# Side-chain substitutions in a minibinder for a Corynebacterium DUF3349 protein

The target was a DUF3349 domain-containing protein from Corynebacterium, or possibly one domain of it.

Target sequence: MNKDFFSWVEEYLADGDWPSLYDVYRFFGYDPFAPTREEIAASINAIFATGKLKIMLVNPVIKKVFTPGEADVEEVIEEVASQDPDFSMMAYFIDVIKD

Starting binder sequence: MSKEDREALIVFDYLKRAAIRMVKDAKTEETAESIIATAEELKSDIANYSLLSPEVSKFLSEEADKTVALLENMMKDKFN

The predicted pose of the binder on its target:
Amino acid sequence: MNKDFFSWVEEYLADGDWPSLYDVYRFFGYDPFAPTREEIAASINAIFATGKLKIMLVNPVIKKVFTPGEADVEEVIEEVASQDPDFSMMAYFIDVIKD
Amino acid sequence: MSKEDREALIVFDYLKRAAIRMVKDAKTEETAESIIATAEELKSDIANYSLLSPEVSKFLSEEADKTVALLENMMKDKFN
Repeated sequence: MNKDFFSWVEEYLADGDWPSLYDVYRFFGYDPFAPTREEIAASINAIFATGKLKIMLVNPVIKKVFTPGEADVEEVIEEVASQDPDFSMMAYFIDVIKD
Repeated sequence: MSKEDREALIVFDYLKRAAIRMVKDAKTEETAESIIATAEELKSDIANYSLLSPEVSKFLSEEADKTVALLENMMKDKFN
């Protein structure tokens, strides 16, 4: 059964956990330990394209929050791509934007 | 309990869960060691966050030590 990305995120969150970029890379079939810049960009664009998900940098607690329409997507991509993959796949989490 | 205390407890738990699944998926002991080192650094940063109450900081420091030990045992079991 194929599951679209947003539905997968909702199911993940319903289990009481936040997906990290590690989990997003795996969802798209990328190697999370060595994603290419193109794969990083595709993942971040997919998150923001939902219009319903935010990305949270967690270091030491929630340090930065990137929301669609407000965040500069290219700056987020560059920030993630410039970092050690072990750090970036672990420290960036995804949650639903709630109002 | 403060907002910072509550947030740190949640974030710590999510990082622990993420590190566990990453060590499970690691293809080499070297990769698992790198994941554990990164997780230890992140957990230490959380536990030492200056806005935490002393009680939560101490609890998370103790939990970080237990988590690193857990991850190291998982790595050894997987690659031995």

All structures and binding outcomes described here were computed, and none has been tested by experiment.

## The binder's first helix

The first candidate combined L15H and M22Q, and its predicted affinity was far lower than that of the starting sequence. In helix 1 of the binder, Leu15 had rested against target Met90 and Phe93, and Met22 against target Tyr22, Met89 and Met90. The candidate could not be placed reliably on the target. Polar side chains probably suited this largely nonpolar surface poorly, although the two effects could not be separated.

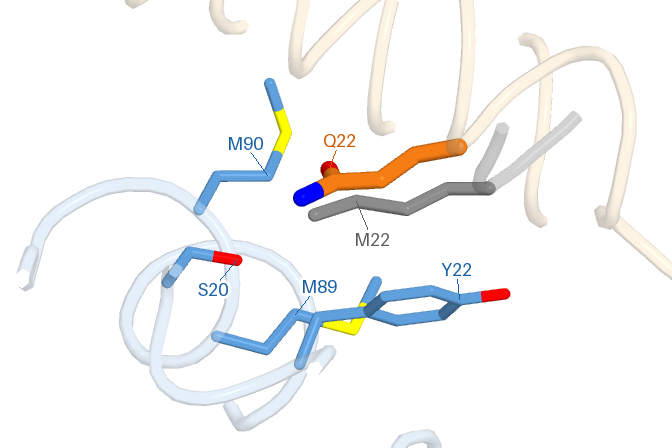
M22Q beside target Tyr22, Met89 and Met90, with the old side chain in gray, the new one in orange and target residues in blue. In every panel, a dashed line is a polar contact in that particular model; a bond that most other predictions lack is treated as absent in the text.

V11L with L15F was also predicted to be severely damaging. Binder Val11 had touched target Val58, one helical turn from Leu15, and no dependable complex emerged after the change. Both replacements were hydrophobic but larger, which suggested that fit mattered here as well as nonpolar character.

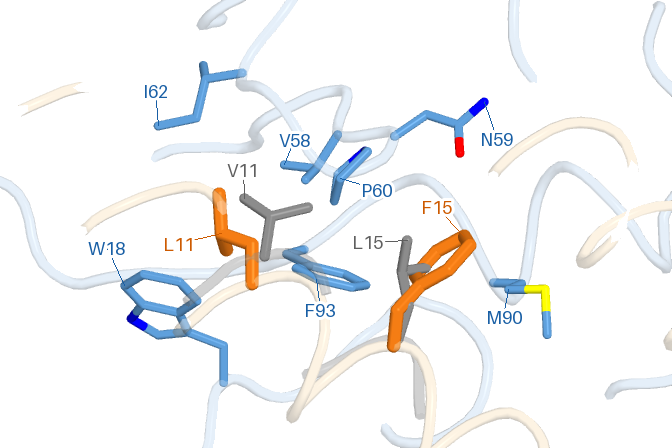
V11L and L15F near target Val58, Met90 and Phe93.

The calculation strongly disfavored V11W with A39L. These substitutions enlarged binder Val11, facing target Val58, and Ala39 in helix 2, facing target Met90. The binding mode became uncertain, plausibly because one or both sites lacked room for the added bulk.

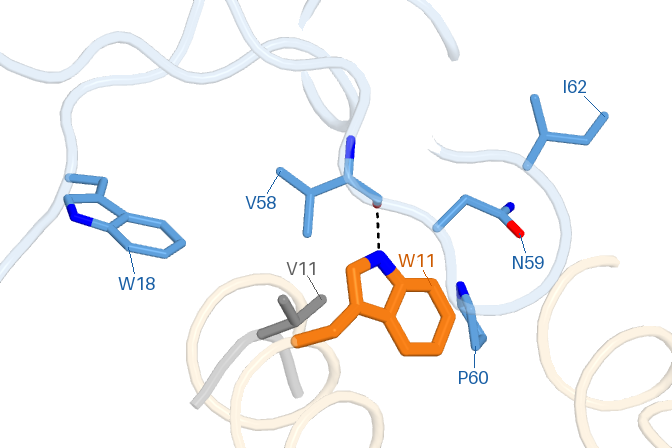
V11W among target Trp18, Val58 and Ile62.

A candidate carrying Y14H and R21Q was expected to be a weaker binder. His14 kept the contacts of Tyr14 with target Asp17, Trp18 and Phe93, and added hydrogen bonds to Asp17 and the Trp18 backbone. Binder Arg21, however, had hydrogen-bonded to target Tyr12 and formed salt bridges with Asp17 and Asp23, whereas the shorter, neutral Gln21 only grazed target Tyr22 and Arg26. Losing that network was the likelier cause, though neither substitution was tried alone.

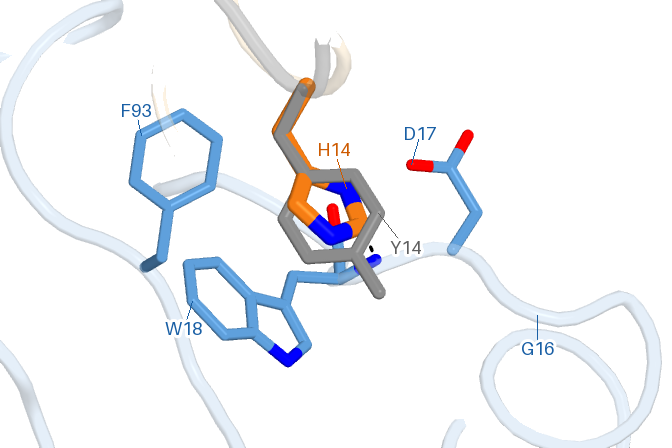
Y14H beside target Asp17, Trp18 and Phe93.

With E7I alone, predicted binding was much weaker. Glu7, near the start of binder helix 1, had lain against target Val61 and Ile62, yet isoleucine yielded no reliable complex despite those nonpolar neighbors. The flexible stem or charged tip of glutamate may have offered something that a short, branched side chain could not.

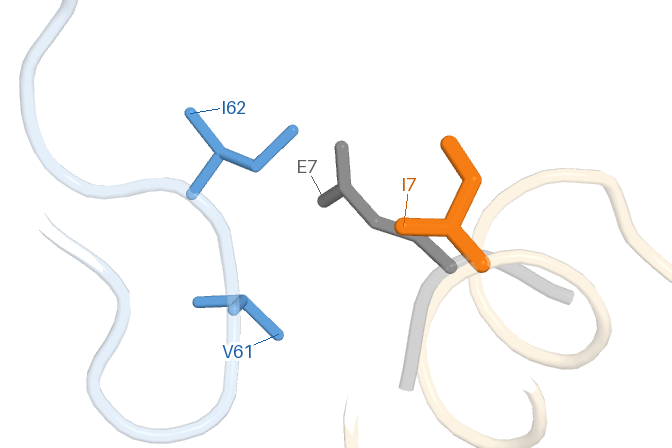
E7I next to target Val61 and Ile62.

At the adjacent position, A8K was predicted to be highly damaging. Binder Ala8 had only brushed target Val61. Lysine made fuller contact with it, while binder Leu15 lost touch with target Met90. A charge may have been unwelcome beside valine, but the contacts did not account for so large a penalty. The starting design remained the parent sequence, the best so far and the basis for further substitutions.

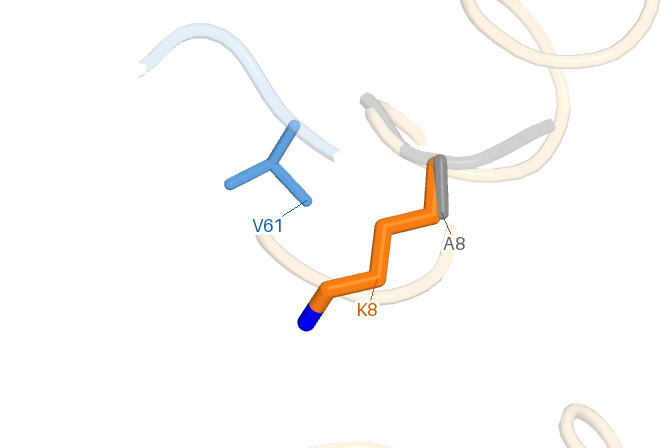
A8K next to target Val61.

## The surface around target Tyr22, Phe33 and Met90, and its flanks

D25G was favored by the calculation and became the parent sequence. At the end of binder helix 1, Asp25 had touched and hydrogen-bonded to target Tyr22 and formed a salt bridge with target Arg26. Glycine gave up these interactions and barely reached target Tyr22 and Phe33. Meanwhile, binder Arg21 gained a backbone hydrogen bond with target Tyr22, and binder Arg17 lost its salt bridge to target Asp17. Removing the side chain may have let the helix settle more comfortably, outweighing polar contacts whose value is often limited by competition with water.

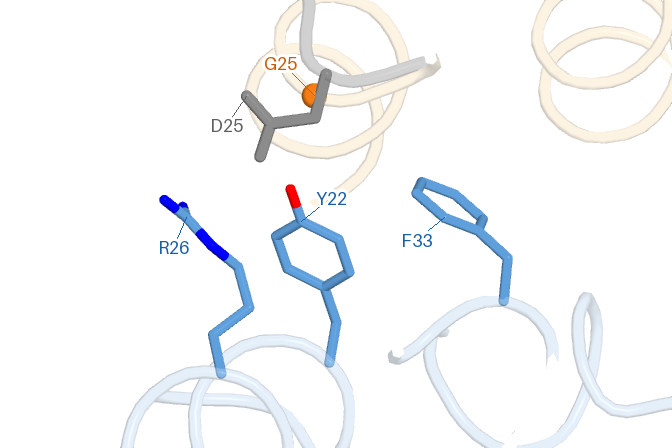
D25G near target Tyr22, Arg26 and Phe33.

Predicted affinity fell sharply when M22F and T38R were added. Binder Phe22 met the same target residues as methionine had, while Arg38 in helix 2 kept the contacts of threonine with target Phe87 and Met90 but not Asp86. Binder Val11 and Leu15 found new partners, but the Arg21 backbone bond was lost, as were the contacts of binder Tyr14 with target Phe93 and binder Leu15 with target Met90. The larger side chains had probably shifted the binder into a poorer fit.

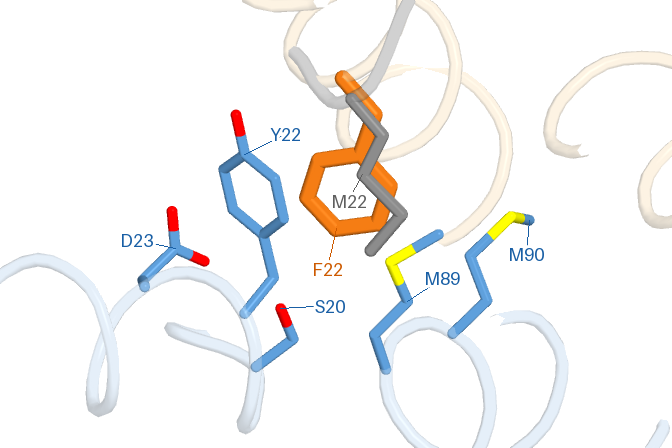
M22F among target Tyr22, Met89 and Met90.

The helix 2 pair E41K and I46L gave stronger predicted binding and was carried forward. Binder position 41 had no persistent target contact with either charge, and Leu46 touched target Pro60 as isoleucine had. Elsewhere, binder Glu7 gained a hydrogen bond to the backbone of target Ile62, and Leu15 lost contact with target Met90. The local contacts did not explain the gain, although leucine generally suits a helix better than isoleucine does.

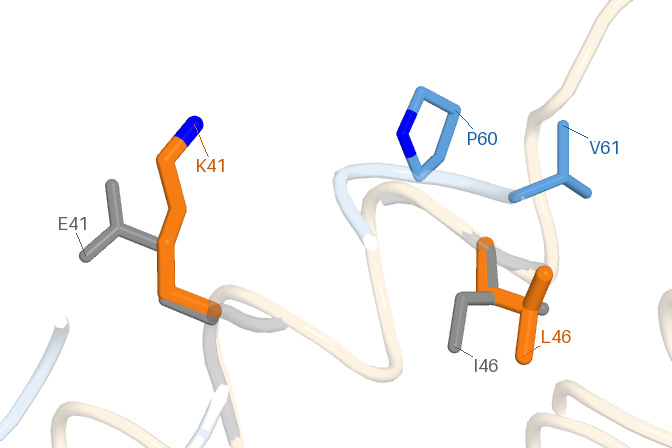
I46L and E41K, shown with target Pro60 and Val61.

On this new parent sequence, E7R was expected to produce a far weaker binder, and no trustworthy arrangement of the complex was found. Binder Glu7 had combined contact with target Val61 and Ile62 with its hydrogen bond to the Ile62 backbone. Arginine is longer and oppositely charged, and its side chain cannot accept a hydrogen bond as a carboxylate does, which may explain the result.

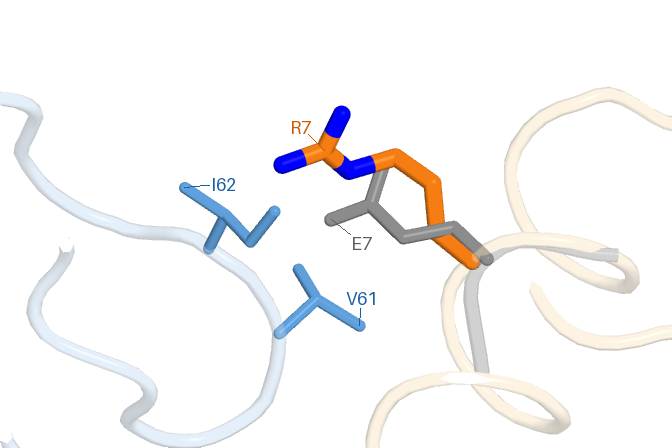
E7R laid onto the parent sequence's pose, beside target Val61 and Ile62.

For S34A with L42I, both in binder helix 2, predicted affinity was lower. Replacing Ser34 removed the hydroxyl that had hydrogen-bonded to target Asp86, leaving only a faint contact. Ile42 still met target Phe87 and Met90, as leucine had. The missing bond was the clearer change, but the different branching of isoleucine could also have contributed.

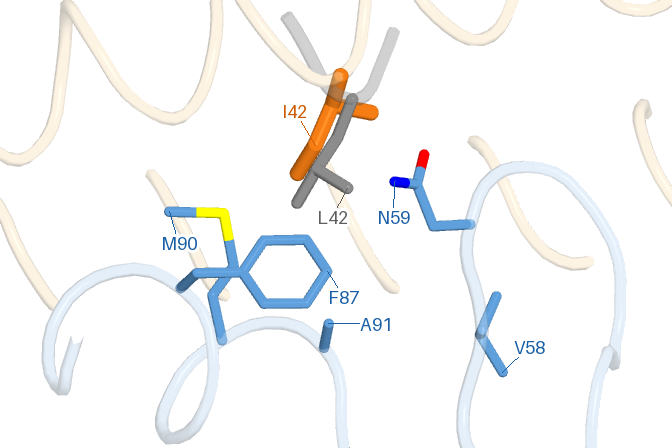
L42I near target Phe87 and Met90.

A26M with I35L was heavily disfavored by the calculation. Binder Ala26, in the loop after helix 1, had just reached target Phe33, while Ile35 in helix 2 had leaned on target Phe33 and Met89. The candidate had no well-defined binding mode. Crowding near Phe33 was possible, but could not be assigned to either substitution.

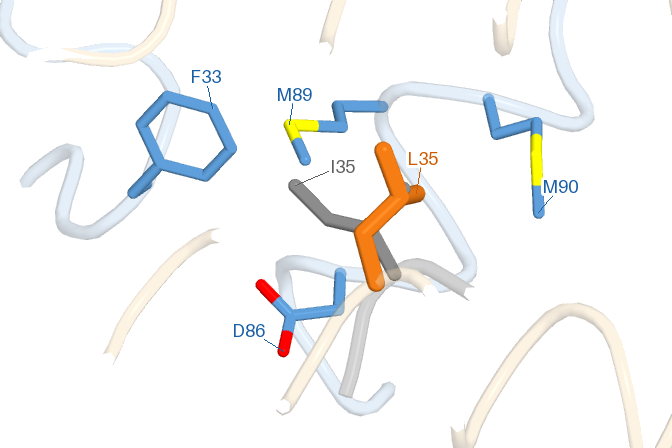
I35L near target Phe33 and Met89.

## The middle of helix 1, opposite target Trp18 and Phe93

Y14F together with A19L was predicted to be very damaging. Binder Phe14, lacking the tyrosine hydroxyl, stayed against target Asp17 and Trp18 but left Phe93. Leu19 pressed on target Met90, which alanine had hardly reached. Binder Ala39 lost its own contact with Met90, Thr38 parted from target Asp86, and the Glu7 hydrogen bond disappeared. The leucine may have gained its contact at the expense of the surrounding fit.

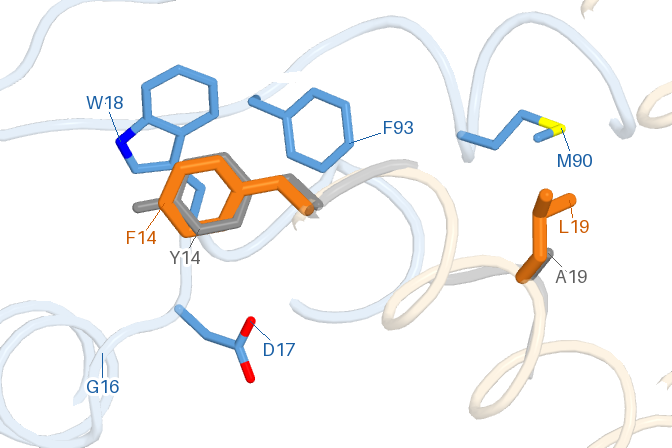
Y14F and A19L near target Asp17, Trp18, Met90 and Phe93.

Predicted binding was again much weaker with A18R and A26G, and the binder's position could not be established. Binder Ala18 had sat against target Phe93, where a long, charged arginine would probably be hard to accommodate. Glycine at position 26 also removed the methyl group near target Phe33 and may have loosened the binder's loop.

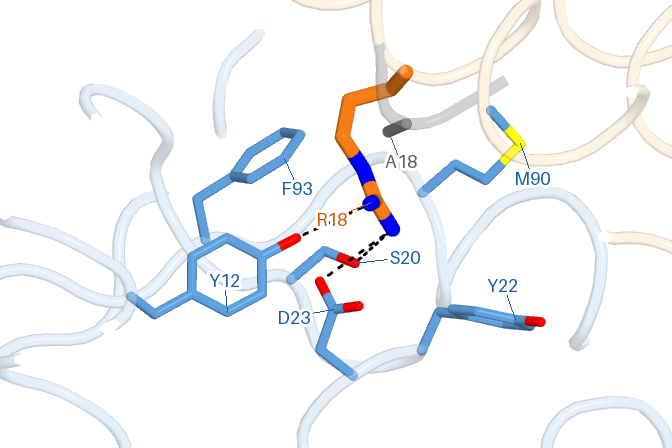
A18R near target Tyr22, Met90 and Phe93.

The combination of Y14A and R17G was predicted to be advantageous and became the parent sequence. Binder Ala14 still touched target Trp18 and Phe93, though no longer Asp17. Binder Arg17 had hydrogen-bonded to the backbone of target Gly16 and, in the parent's model, had again formed a salt bridge with target Asp17; glycine made no lasting contact. In exchange, binder Ile10 gained contact with target Trp18, and Arg21 with target Tyr22 and Asp23. Trimming these two large side chains may have allowed helix 1 to sit closer, although the gain belonged to the pair.

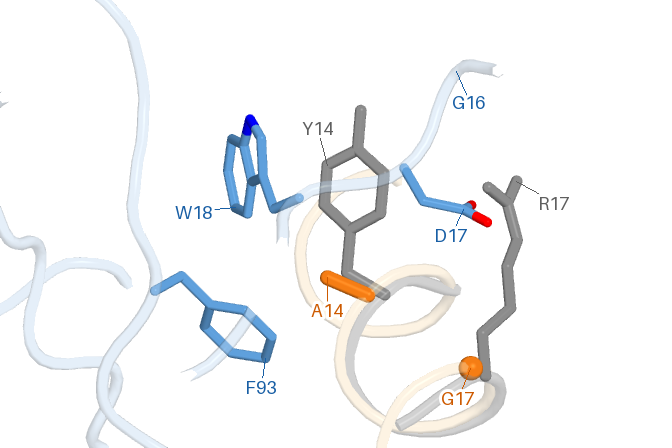
Y14A and R17G beside target Gly16, Asp17, Trp18 and Phe93.

Adding A19P and R21F gave a far lower predicted affinity and no credible complex. Proline at binder position 19, near target Met90, lacked the backbone NH needed in the middle of a helix. Phenylalanine could reproduce neither the hydrogen bond of binder Arg21 to target Tyr12 nor its salt bridge with Asp23. Either change might have been enough.

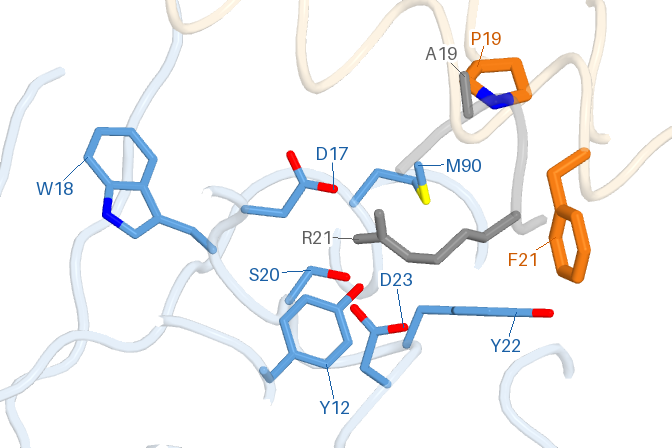
R21F and A19P near target Tyr12, Tyr22, Asp23 and Met90.

## The target's Asn59–Ile62 loop and neighboring sites

L42Y on its own was strongly disfavored by the calculation. Binder Leu42 had nestled against target Phe87 and Met90. Tyrosine kept Met90, left Phe87, reached target Val58, Asn59 and Ala91, and hydrogen-bonded to the Val58 backbone. Binder Leu46 sat more firmly against target Pro60, but Leu15 lost target Val58. Despite its new partners, the ring probably fitted this site less well than leucine and may have displaced Leu15.

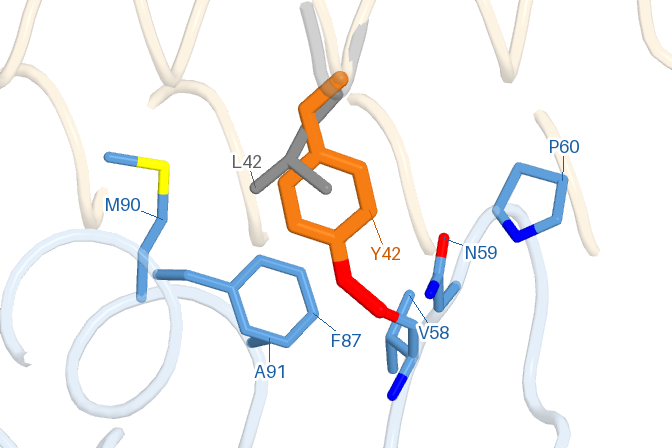
L42Y among target Val58, Asn59, Phe87, Met90 and Ala91.

The candidate with A18F and D45T was expected to be a much weaker binder and could not be positioned with confidence. Binder Asp45, in helix 2, had only skimmed target Asn59 and Pro60, whereas Ala18 had lain directly against target Phe93. As with arginine at position 18, excess bulk was a reasonable inference, though both replacements came with a second substitution.

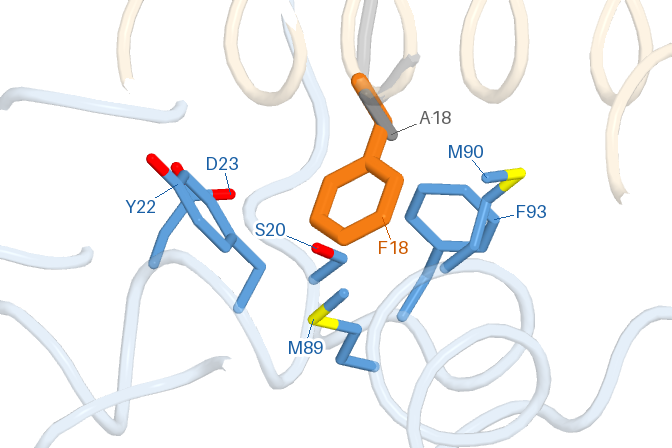
A18F laid onto the parent sequence's pose, near target Tyr22, Met90 and Phe93.

For E7L with I35L, predicted binding was weaker, so the parent sequence was retained. Binder Leu7 preserved the contacts with target Val61 and Ile62 but lost the hydrogen bond to the Ile62 backbone. Leu35 kept target Phe33 and exchanged Met89 for Asp86, a less natural partner for a nonpolar group, while binder Leu46 gained target Val61. Either substitution could have been responsible. Leucine at position 35 was at least compatible with a defined complex here, which cast some suspicion on A26M in the earlier pairing.

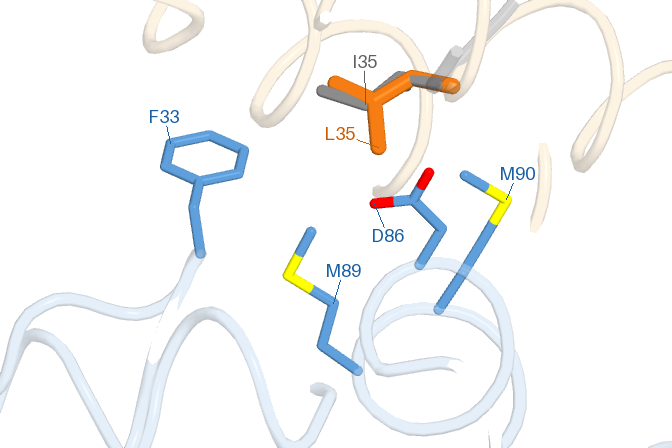
I35L among target Phe33, Asp86 and Met89.

## The interface as a whole

The best design carried Y14A, R17G, D25G, E41K and I46L. Its predicted affinity was far higher than that of the starting sequence, and its interface was modeled with confidence.

Final binder sequence: MSKEDREALIVFDALKGAAIRMVKGAKTEETAESIIATAEKLKSDLANYSLLSPEVSKFLSEEADKTVALLENMMKDKFN

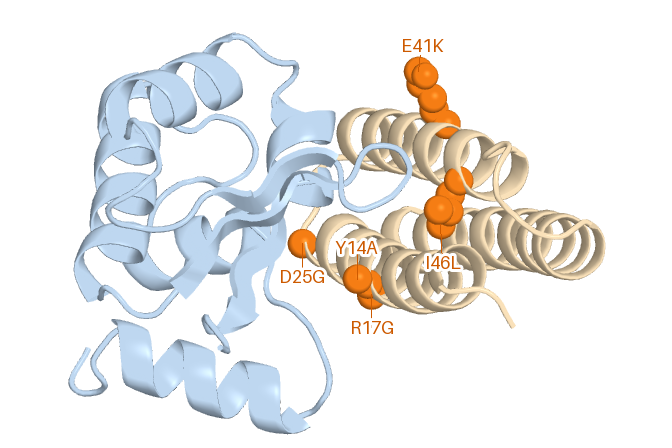
The final complex, with the target in pale blue, the binder in pale orange and side chains that differ from the start as orange spheres.

The predictions favored nonpolar side chains of modest size over the target's hydrophobic surface. Binder Ile10, Val11, Ala14, Leu15 and Ala18 covered target Trp18, Val58 and Phe93. Binder Met22, Thr38, Ala39 and Leu42 surrounded target Met90, with Ile35 against target Phe33 and Met89. Binder Thr31 and Tyr49, never varied, met target Phe33 and the Pro60–Val61 pair, respectively.

The favored polar contacts were those of binder Arg21 with target Tyr12 and Asp23, binder Glu7 with the target Ile62 backbone, and binder Ser34 with target Asp86. Every candidate that replaced one of these was disfavored, although only Glu7 was changed alone. Elsewhere the calculation preferred small residues, at binder position 25 and jointly at 14 and 17, even at the cost of salt bridges. Lys41 and Leu46 were also favored as a pair, for reasons that remained unclear.

The predictions argued against lysine at binder position 8 and tyrosine at 42. Less directly, because the substitutions were paired, they argued against added bulk at 11, 15, 18, 19, 22, 38 and 39, polar replacements at 15 and 22, and proline within helix 1. Overall, they favored a close fit with a few well-placed polar groups over larger side chains that reached more of the target.